# A Minibinder for an SH3 Domain-Containing Protein, Variant by Variant

The target is an SH3 domain-containing protein from Pectobacterium.

Target sequence: MSKIFYFLFFVFSLFSEEVFAACGEINSSAEVEQDLFKTSDSGYIVIERTYLYSAPNENCKLKNTFLIGGDKIDVYAKYAGFFSMMYLKKNGEPVMGWVHSSSVRPIGVGIGPDK

Starting binder sequence: MTINVDVDTDKYKSIDFVMRPSPDKLGKPVFKAFILIFYEGEEYPTAFIANQKSKEPVVHEYYLPKGKRVKQIKINSDDFELVSLTFVQ

In silico complex, binder last:
């Protein structure tokens, strides 16, 4: 029984590693294909609670990693309906990931235009 | 890297960062730097990502807010080398 479960766990771990590699591969492909934001257009605010993703794909949602309404973020790329972003915590620690583009809106004041 | 300054934001429109990929990172599809701007009287910095696909030097223009004083700029990256940093009128 335990050896059969260990074998299934090992096979499942291989598939799980391929799933993790798939999100890593999806993120790597997105880094090639993504549209970069100009720094002057990069300020966004989170509309309401939203999860972070490890790659711009619905299957790549991070557990218990989310932003809340009113959080201000820096968006530096877009791909597949997601924005690649950075959120700076009050302690200075950056939080990085992808968010649905529909979960955030641009900050209209204080963002200098790209001339 | 850390750059200490004392710059009135009312005198300049932007900081222009000219960035070039590190020679040993040229195989990567994209190059990133994490940039922190520290203002006088503010406990926490403003932060952003300078991000580029080009292997050639590119200017990253950061527009300055009014009525502040820049004291320190930190640039953190494994991917980029700073070519120049200029406060632009």
């Amino acid at each position: 029984m335990s050896k059969i479960f260990y074998f299934l766990f090992f096979v499942f771990s291989l598939f799980s590693e391929e799933v993790f590699a798939a999100c890593g591969e999806i993120n790597s492909s997105a880094e090639v294909e993504q549209d970069l934001f100009k720094t002057s257009d990069s300020g966004y605010i989170v509309i309401e609670r939203t999860y972070l993703y490890s790659a711009p794909n619905e299957n790549c949602k991070l557990k218990n990693t989310f932003l809340i309404g009113g959080d201000k973020i820096d968006v530096y790329a877009k791909y597949a309906g997601f924005f690649s972003m950075m959120y700076l915590k009050k302690n200075g620690e950056p939080v990085m990931g992808w968010v649905h583009s529909s979960s955030v809106r641009p900050i209209g004041v204080g963002i200098g235009p790209d001339k | 890297m850390t750059i200490n300054v004392d710059v009135d934001t009312d005198k300049y429109k932007s900081i222009d960062f000219v960035m070039r990929p590190s020679p040993d990172k040229l195989g990567k599809p994209v190059f990133k730097a994490f940039i922190l701007i520290f203002y006088e009287g503010e406990e926490y910095p403003t932060a952003f990502i300078a991000n580029q696909k080009s292997k050639e030097p590119v200017v990253h223009e950061y527009y300055l807010p009014k009525g502040k004083r820049v004291k320190q700029i930190k640039i953190n990256s494994d991917d980029f080398e700073l070519v120049s940093l200029t406060f632009v009128q």

Every structure and every effect described here is computed, not measured: each effect rests on how a structure prediction model scores the interface.

1. The first variant carries the substitution A47E, and its predicted affinity decreases. A47 sits on the binder's strand 4, where its small side chain packs against M86 and L88 of the target. The model finds no reliable placement for E47, so its new contacts cannot be read. A likely reason for the loss is that a charged side chain suits these two nonpolar neighbors poorly. The starting design remains the best design so far.

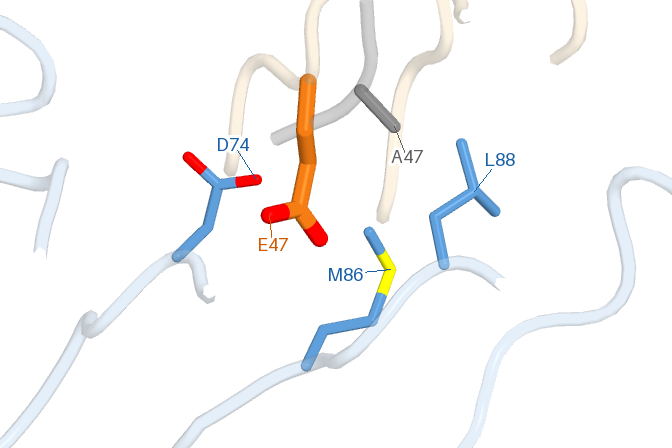
Close-up of A47E, with the old side chain in gray, the new one in orange and target residues D74, M86 and L88 in blue. Throughout, dashed lines are the polar contacts of just the one model drawn; the text counts only contacts that most of the models share.

2. Next comes F48H/N51Y, again on strand 4. The pair is less likely to bind, by the model. In the starting design, F48 packs on the target's T39. N51 packs on the target's L36 and Y76, and its side chain also hydrogen-bonds to the backbone of Y76. Neither replacement settles into a dependable position. Losing the small, polar N51 may cost that hydrogen bond, but the two changes came together, so the blame cannot be divided. The starting design stays in place.

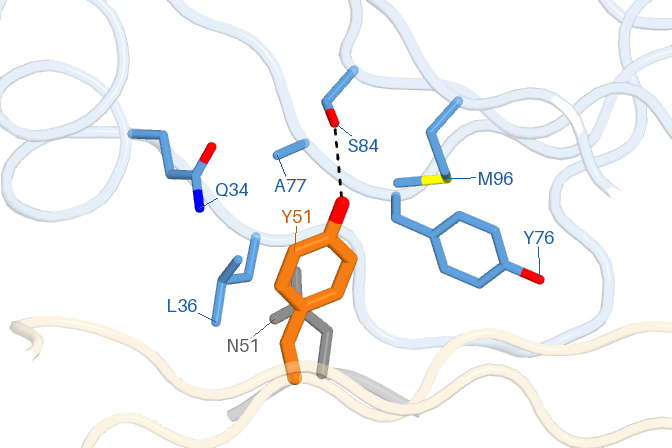
Close-up of N51Y, with target residues Q34, L36, Y76, A77, S84 and M96.

3. A47L/Y63K returns to position 47 with a larger nonpolar residue and adds a lysine on strand 5. It is predicted to diminish binding. A47 touches the target's M86 and L88, while Y63 packs on S40, G112 and P113. The model is unsure where either new side chain goes. Leucine matches its neighbors in polarity, so its extra bulk is one possible problem, though Y63K could also contribute. The starting design is kept.

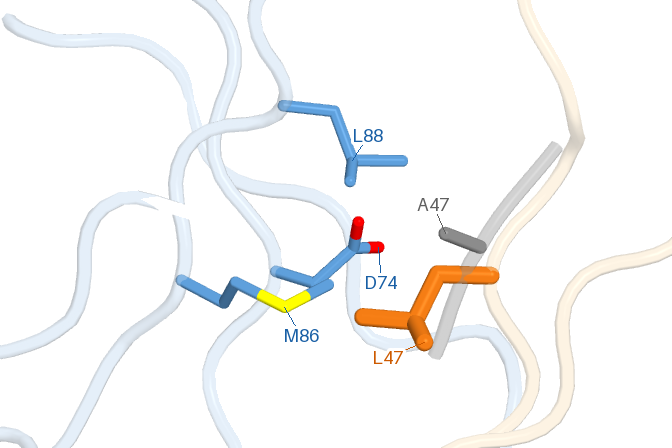
Close-up of A47L, with target residues D74, M86 and L88.

4. The variant F34S/K53E changes strand 3 and a loop, and predicted affinity decreases. F34 packs on the target's M86 and P94. K53 packs on the target's Q34 and L36, and its side chain hydrogen-bonds to the backbone of V32 and Q34. Both new residues are placed too uncertainly to interpret. Serine is small and polar, so it probably offers M86 and P94 little nonpolar contact, while K53E reverses a charge; their separate effects are unknown. The best design so far does not change.

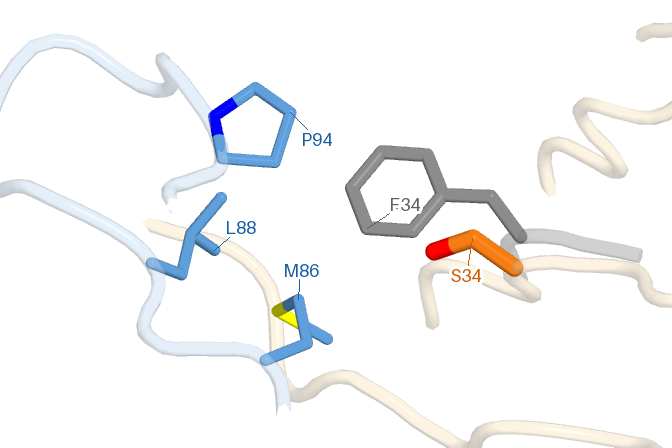
Close-up of F34S, the variant laid onto the earlier design's pose, with target residues M86, L88 and P94.

5. With K32S/P45G, the binder is less likely to bind, by the model. K32, on strand 3, forms a salt bridge with the target's E31 and packs on its Y76. P45, in a loop, makes only slight contact with the target's L88. No trustworthy position emerges for S32 or G45. Serine has no charge to pair with E31, which may explain part of the decline, although P45G was changed at the same time. The starting design still leads.

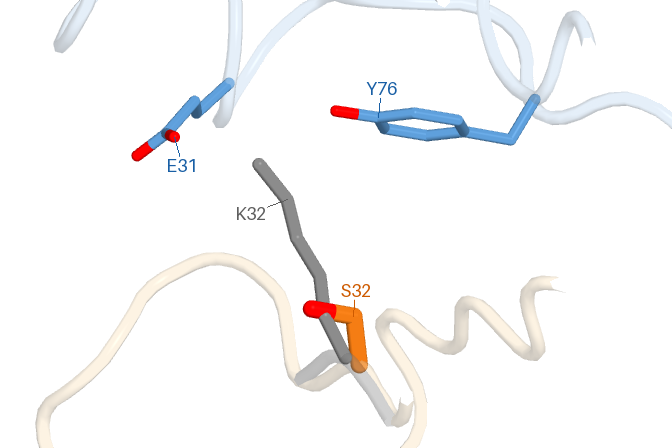
Close-up of K32S, the variant laid onto the earlier design's pose, with target residues E31 and Y76.

6. I49V is a single, conservative substitution on strand 4, and its predicted affinity increases. V49 does what I49 did: its backbone hydrogen-bonds to the target's D74, and its side chain packs on Y76 and M86. Elsewhere, F34 no longer packs on M86. The listed contacts therefore do not account for the gain; a slightly smaller side chain may simply fit better. I49V becomes the best design so far and is carried forward.

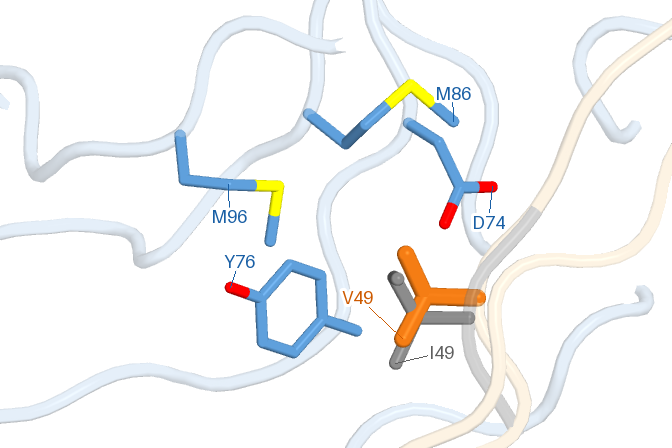
Close-up of I49V, with target residues D74, Y76, M86 and M96.

7. K32R/E61S swaps one positive residue for another and shortens a strand 5 side chain. It is predicted to diminish binding. R32 keeps both the salt bridge with the target's E31 and the packing on Y76. E61 had a backbone hydrogen bond to the target's T39, whereas S61 makes only faint contact there. That lost bond is a possible cause, but a subtler effect of arginine cannot be excluded. The I49V design is retained.

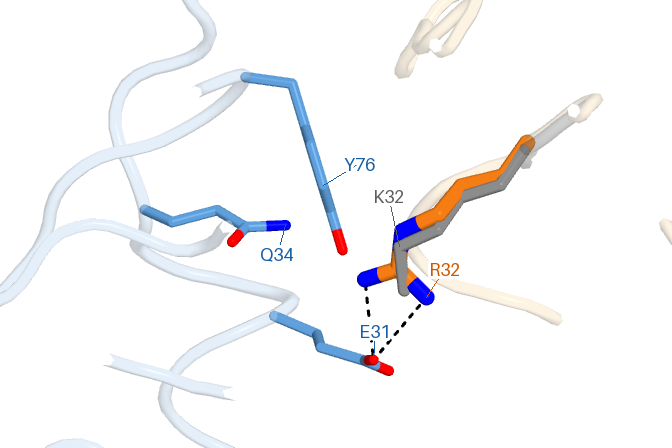
Close-up of K32R, with target residues E31, Q34 and Y76.

8. V30Y puts a large aromatic residue in a binder loop, and the result is less likely to bind, by the model. Y30 packs on the target's E31, just as V30 did, and F34 regains its packing on M86. Against that, K32 loses its salt bridge with E31, K53 stops packing on Q34, and E61 loses its backbone hydrogen bond to T39. The larger side chain may disturb its surroundings without adding a new contact of its own. The I49V design remains the best so far.

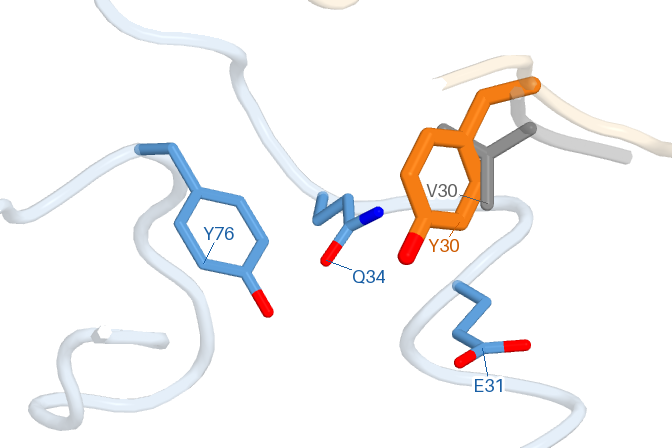
Close-up of V30Y, with target residues E31, Q34 and Y76.

9. Y44R/N51P pairs a loop substitution with one on strand 4, and together they are predicted to boost binding. Y44 packed on the target's K90; R44 still does, and its side chain now hydrogen-bonds to the backbone of L88 and K89. P51 gives up the side-chain hydrogen bond to Y76's backbone but keeps packing on L36 and Y76. F48 also gains contact with D74, and Y62 with T39, while E61 loses its backbone hydrogen bond to T39. Arginine's new hydrogen bonds are a plausible source of the gain, but the pair is not separated. Both substitutions are carried forward in the new best design.

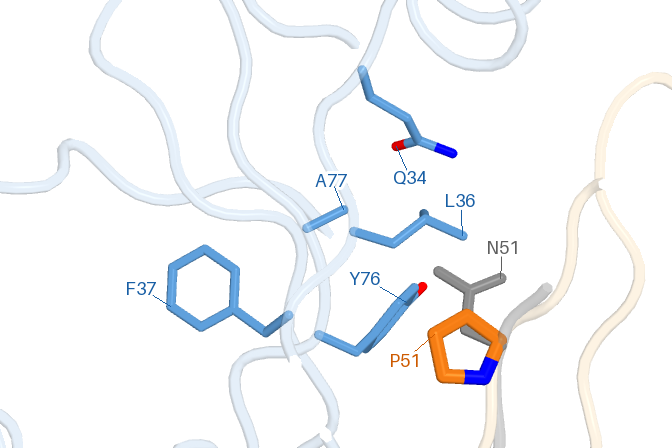
Close-up of N51P, with target residues Q34, L36, F37, Y76 and A77.

10. Y63K now appears alone, and predicted affinity is essentially unchanged. In the current best design, Y63 on strand 5 packs on the target's S40, and K63 does the same. The binder's K68 also gains a salt bridge with the target's D114. Keeping the S40 contact may be why so large a change in chemistry matters so little. The variant is not adopted.

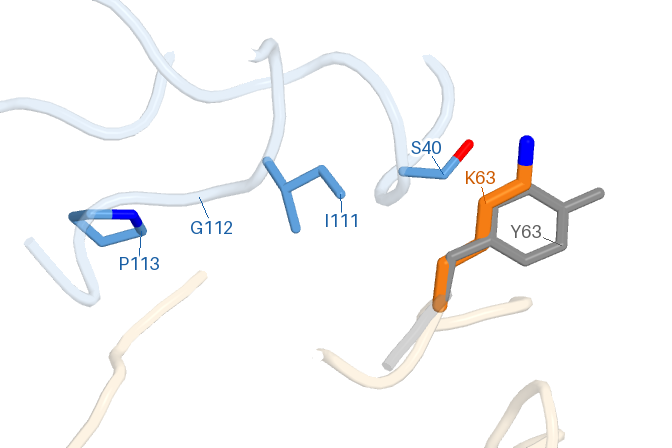
Close-up of Y63K, with target residues S40, I111, G112 and P113.

11. K32M/R44Q removes two positive charges, and predicted affinity decreases. M32 still packs on the target's Y76 but cannot form K32's salt bridge with E31. Q44 packs on K90 as R44 did, but its side chain hydrogen-bonds to the backbone of K90 instead of L88 and K89. The loss of charge near E31 may contribute, though the variant cannot show how much each position matters. The best design so far keeps K32 and R44.

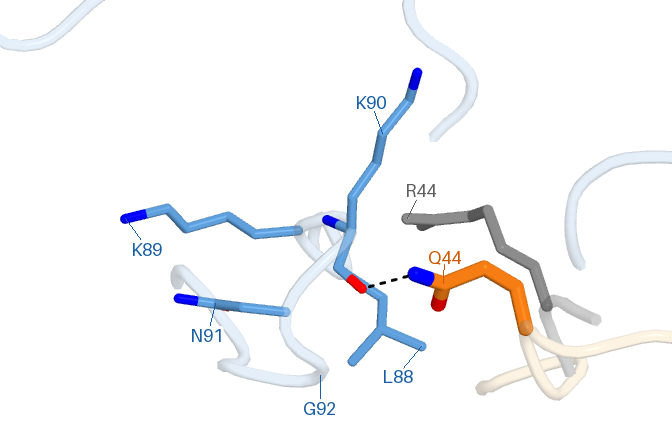
Close-up of R44Q, with target residues L88, K89, K90, N91 and G92.

12. In L36F, a strand 3 leucine of the binder becomes phenylalanine, and the model sees no real change in binding. The binder's L36 packs on the target's L88, while F36 makes only marginal contact with it. Both side chains are nonpolar, and this contact may contribute little to the interface. The best design so far stays as it was.

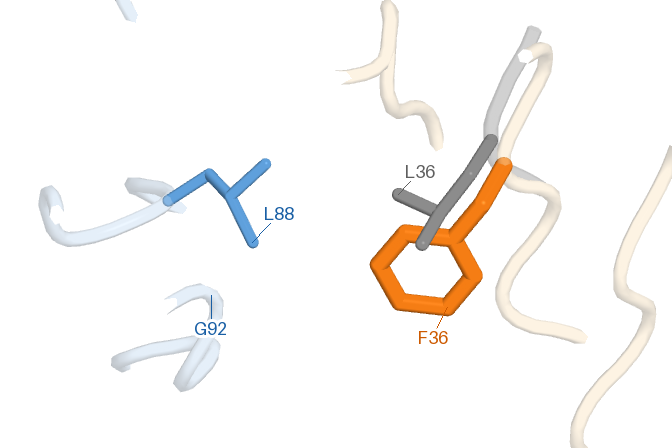
Close-up of L36F in the binder, with target residues L88 and G92.

13. V30P/F48L is predicted to diminish binding severely. P30 still packs on the target's E31, as V30 did. F48 had packed on T39 and D74, but L48 only grazes D74 and M86. Nearby, P29 loses its packing on E31 and V32, and K53 loses its packing on Q34. Leucine lacks the broad aromatic face of phenylalanine, which may weaken the contact, but V30P could be equally important. Neither substitution is kept.

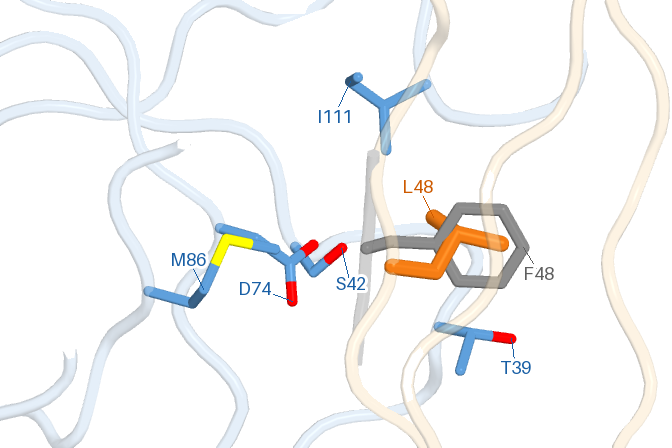
Close-up of F48L, with target residues T39, S42, D74, M86 and I111.

14. P51Y tests position 51 by itself, and predicted affinity falls sharply. P51 packs on the target's L36 and Y76, whereas Y51 has no position the model can commit to. With only one substitution present, the loss belongs to it. The most likely reason is size: tyrosine is much bulkier than the proline it replaces. P51 stays in the best design so far.

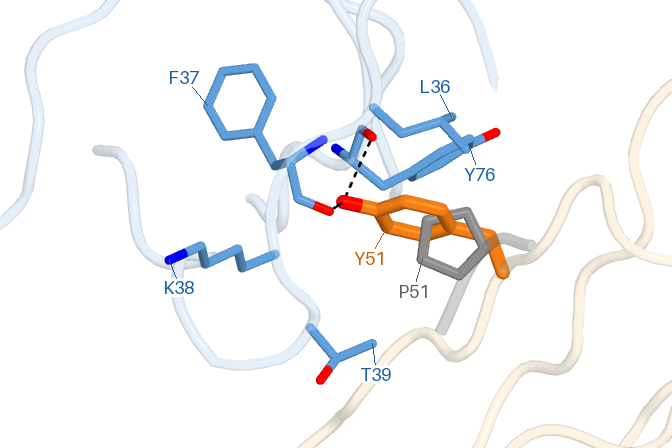
Close-up of P51Y, with target residues L36, F37, K38, T39 and Y76.

15. S22A/V30Y brings tyrosine back to position 30, now on a changed background, and is more likely to bind, by the model. Y30 packs on both E31 and Y76 of the target, where V30 packed on E31 alone. F34 gains packing on M86, but K32 loses its salt bridge with E31. S22 is in a loop and has no steady contact with the target before or after the change. Aromatic packing against Y76 may help, yet S22A and the altered background may matter too. Both substitutions enter the new best design.

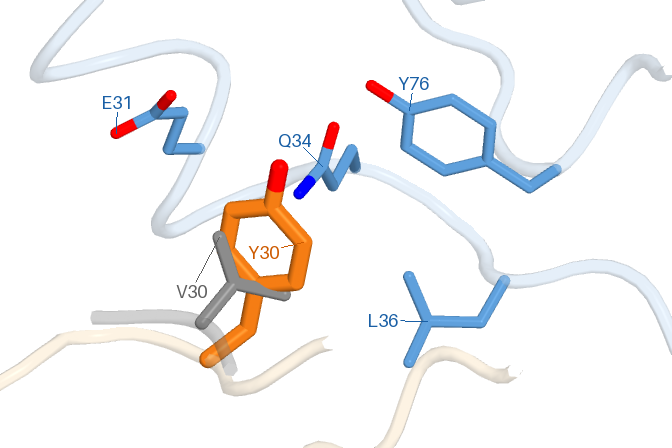
Close-up of V30Y, with target residues E31, Q34, L36 and Y76.

16. A47G/V49L alters two strand 4 positions, and binding is predicted to be much weaker. A47 packs on the target's L88, but G47 makes only slight contact with M86 and L88. L49 keeps the backbone hydrogen bond to D74 and the packing on Y76 and M86, and even adds M96. Extra contact clearly does not guarantee a better prediction. Glycine's missing side chain may be costly, but L49 could also be at fault. The best design so far is unchanged.

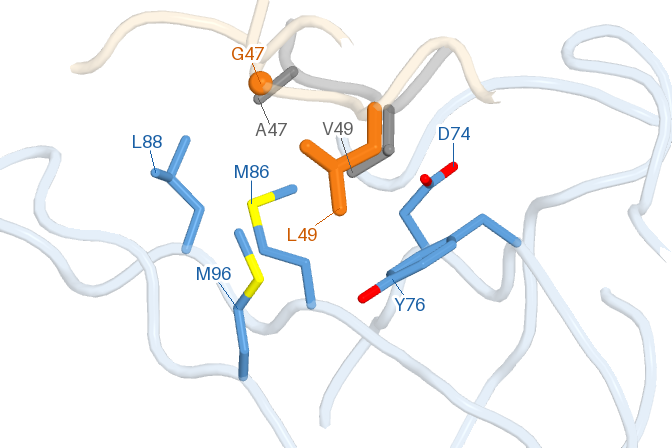
Close-up of A47G and V49L, with target residues D74, Y76, M86, L88 and M96.

17. P51L/E61F places larger nonpolar residues on strands 4 and 5, with a large drop in predicted affinity. P51 packs on the target's L36 and Y76, while E61 has only light contact with T39. The model cannot place L51 or F61 with confidence. L51 may disrupt the compact packing made by proline, but E61F prevents a firm assignment. P51 and E61 remain.

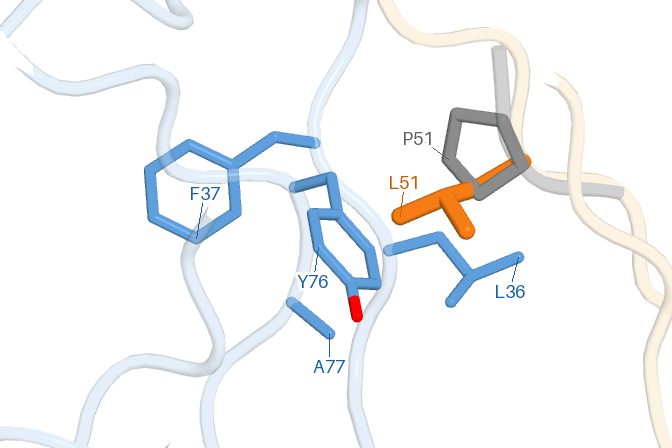
Close-up of P51L, the variant laid onto the earlier design's pose, with target residues L36, F37, Y76 and A77.

18. F34V/F80M trims an aromatic residue on strand 3 and changes another on strand 7. Its predicted affinity increases. F34 packs on M86, P94 and M96 of the target, while V34 keeps only M86. Position 80 has no steady target contact with either residue. The contacts alone do not explain the improvement, and the substitutions were not tested apart. Both are carried into the new best design.

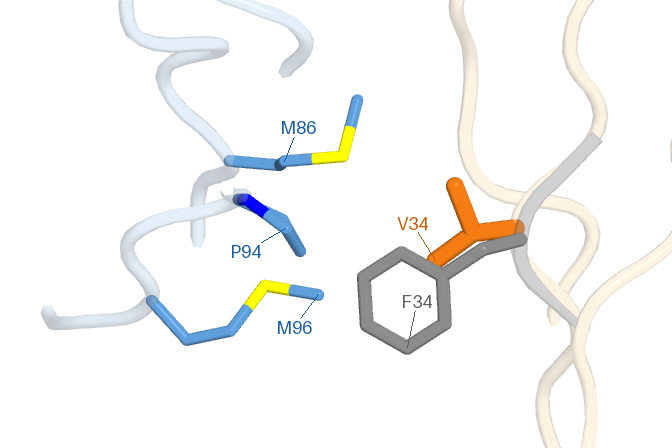
Close-up of F34V, with target residues M86, P94 and M96.

19. P29I/F48I replaces a loop proline and a strand 4 phenylalanine, and it is predicted to diminish binding. P29 packs on the target's E31 and V32, but I29 keeps only V32. I48 retains F48's contact with T39 and gains D74. A47 gains packing on M86 as V34 loses it. The lost contact with E31 could matter, but the effects of the two substitutions remain entangled. The best design so far is left as it was.

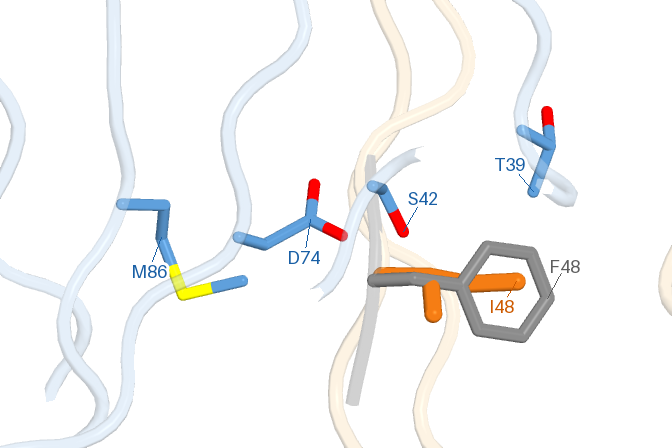
Close-up of F48I, with target residues T39, S42, D74 and M86.

The overall best is therefore the F34V/F80M variant, which also carries S22A, V30Y, Y44R, I49V and N51P. Its predicted binding is far better than that of the starting design, and the model is confident in the interface.

Final binder sequence: MTINVDVDTDKYKSIDFVMRPAPDKLGKPYFKAVILIFYEGEERPTAFVAPQKSKEPVVHEYYLPKGKRVKQIKINSDDMELVSLTFVQ

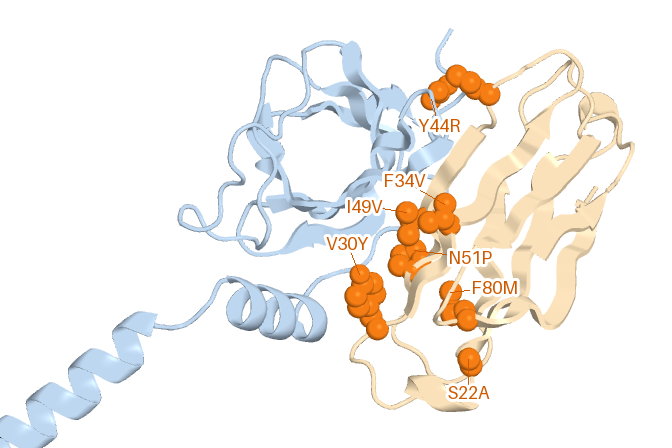
The whole final complex, with the target in pale blue, the binder in pale orange and the side chains that differ from the start shown as orange spheres.

For this target, the predictions favor a binder with compact nonpolar residues at its center. Position 49 favors valine, which packs on Y76 and M86 while its backbone bonds to D74. Isoleucine scores lower, and leucine appears only in a much weaker pair. Position 47 favors alanine beside L88: glutamate alone is worse, while leucine and glycine each fall short in pairs. At position 51, proline suits L36 and Y76. Tyrosine is clearly unfavorable there, and leucine is doubtful.

Around this center, the predictions favor phenylalanine at position 48 against T39, although every alternative was tried alongside another change. Valine at position 34 is enough to meet M86, while serine is suspect. Near E31, P29 and K32 look worth keeping, and Y30 seems useful only in the right background. The K32 salt bridge is not essential, since it disappears in an improved design. At position 44, arginine can pack on K90 and hydrogen-bond to the nearby backbone. K53 does a similar job at V32 and Q34, and its one replacement, glutamate, came in a weaker pair. Position 63 is more tolerant, accepting tyrosine or lysine near S40.

The things to avoid, by these predictions, are charge beside M86 and L88, bulk at position 51, and the assumption that more contacts always mean stronger binding.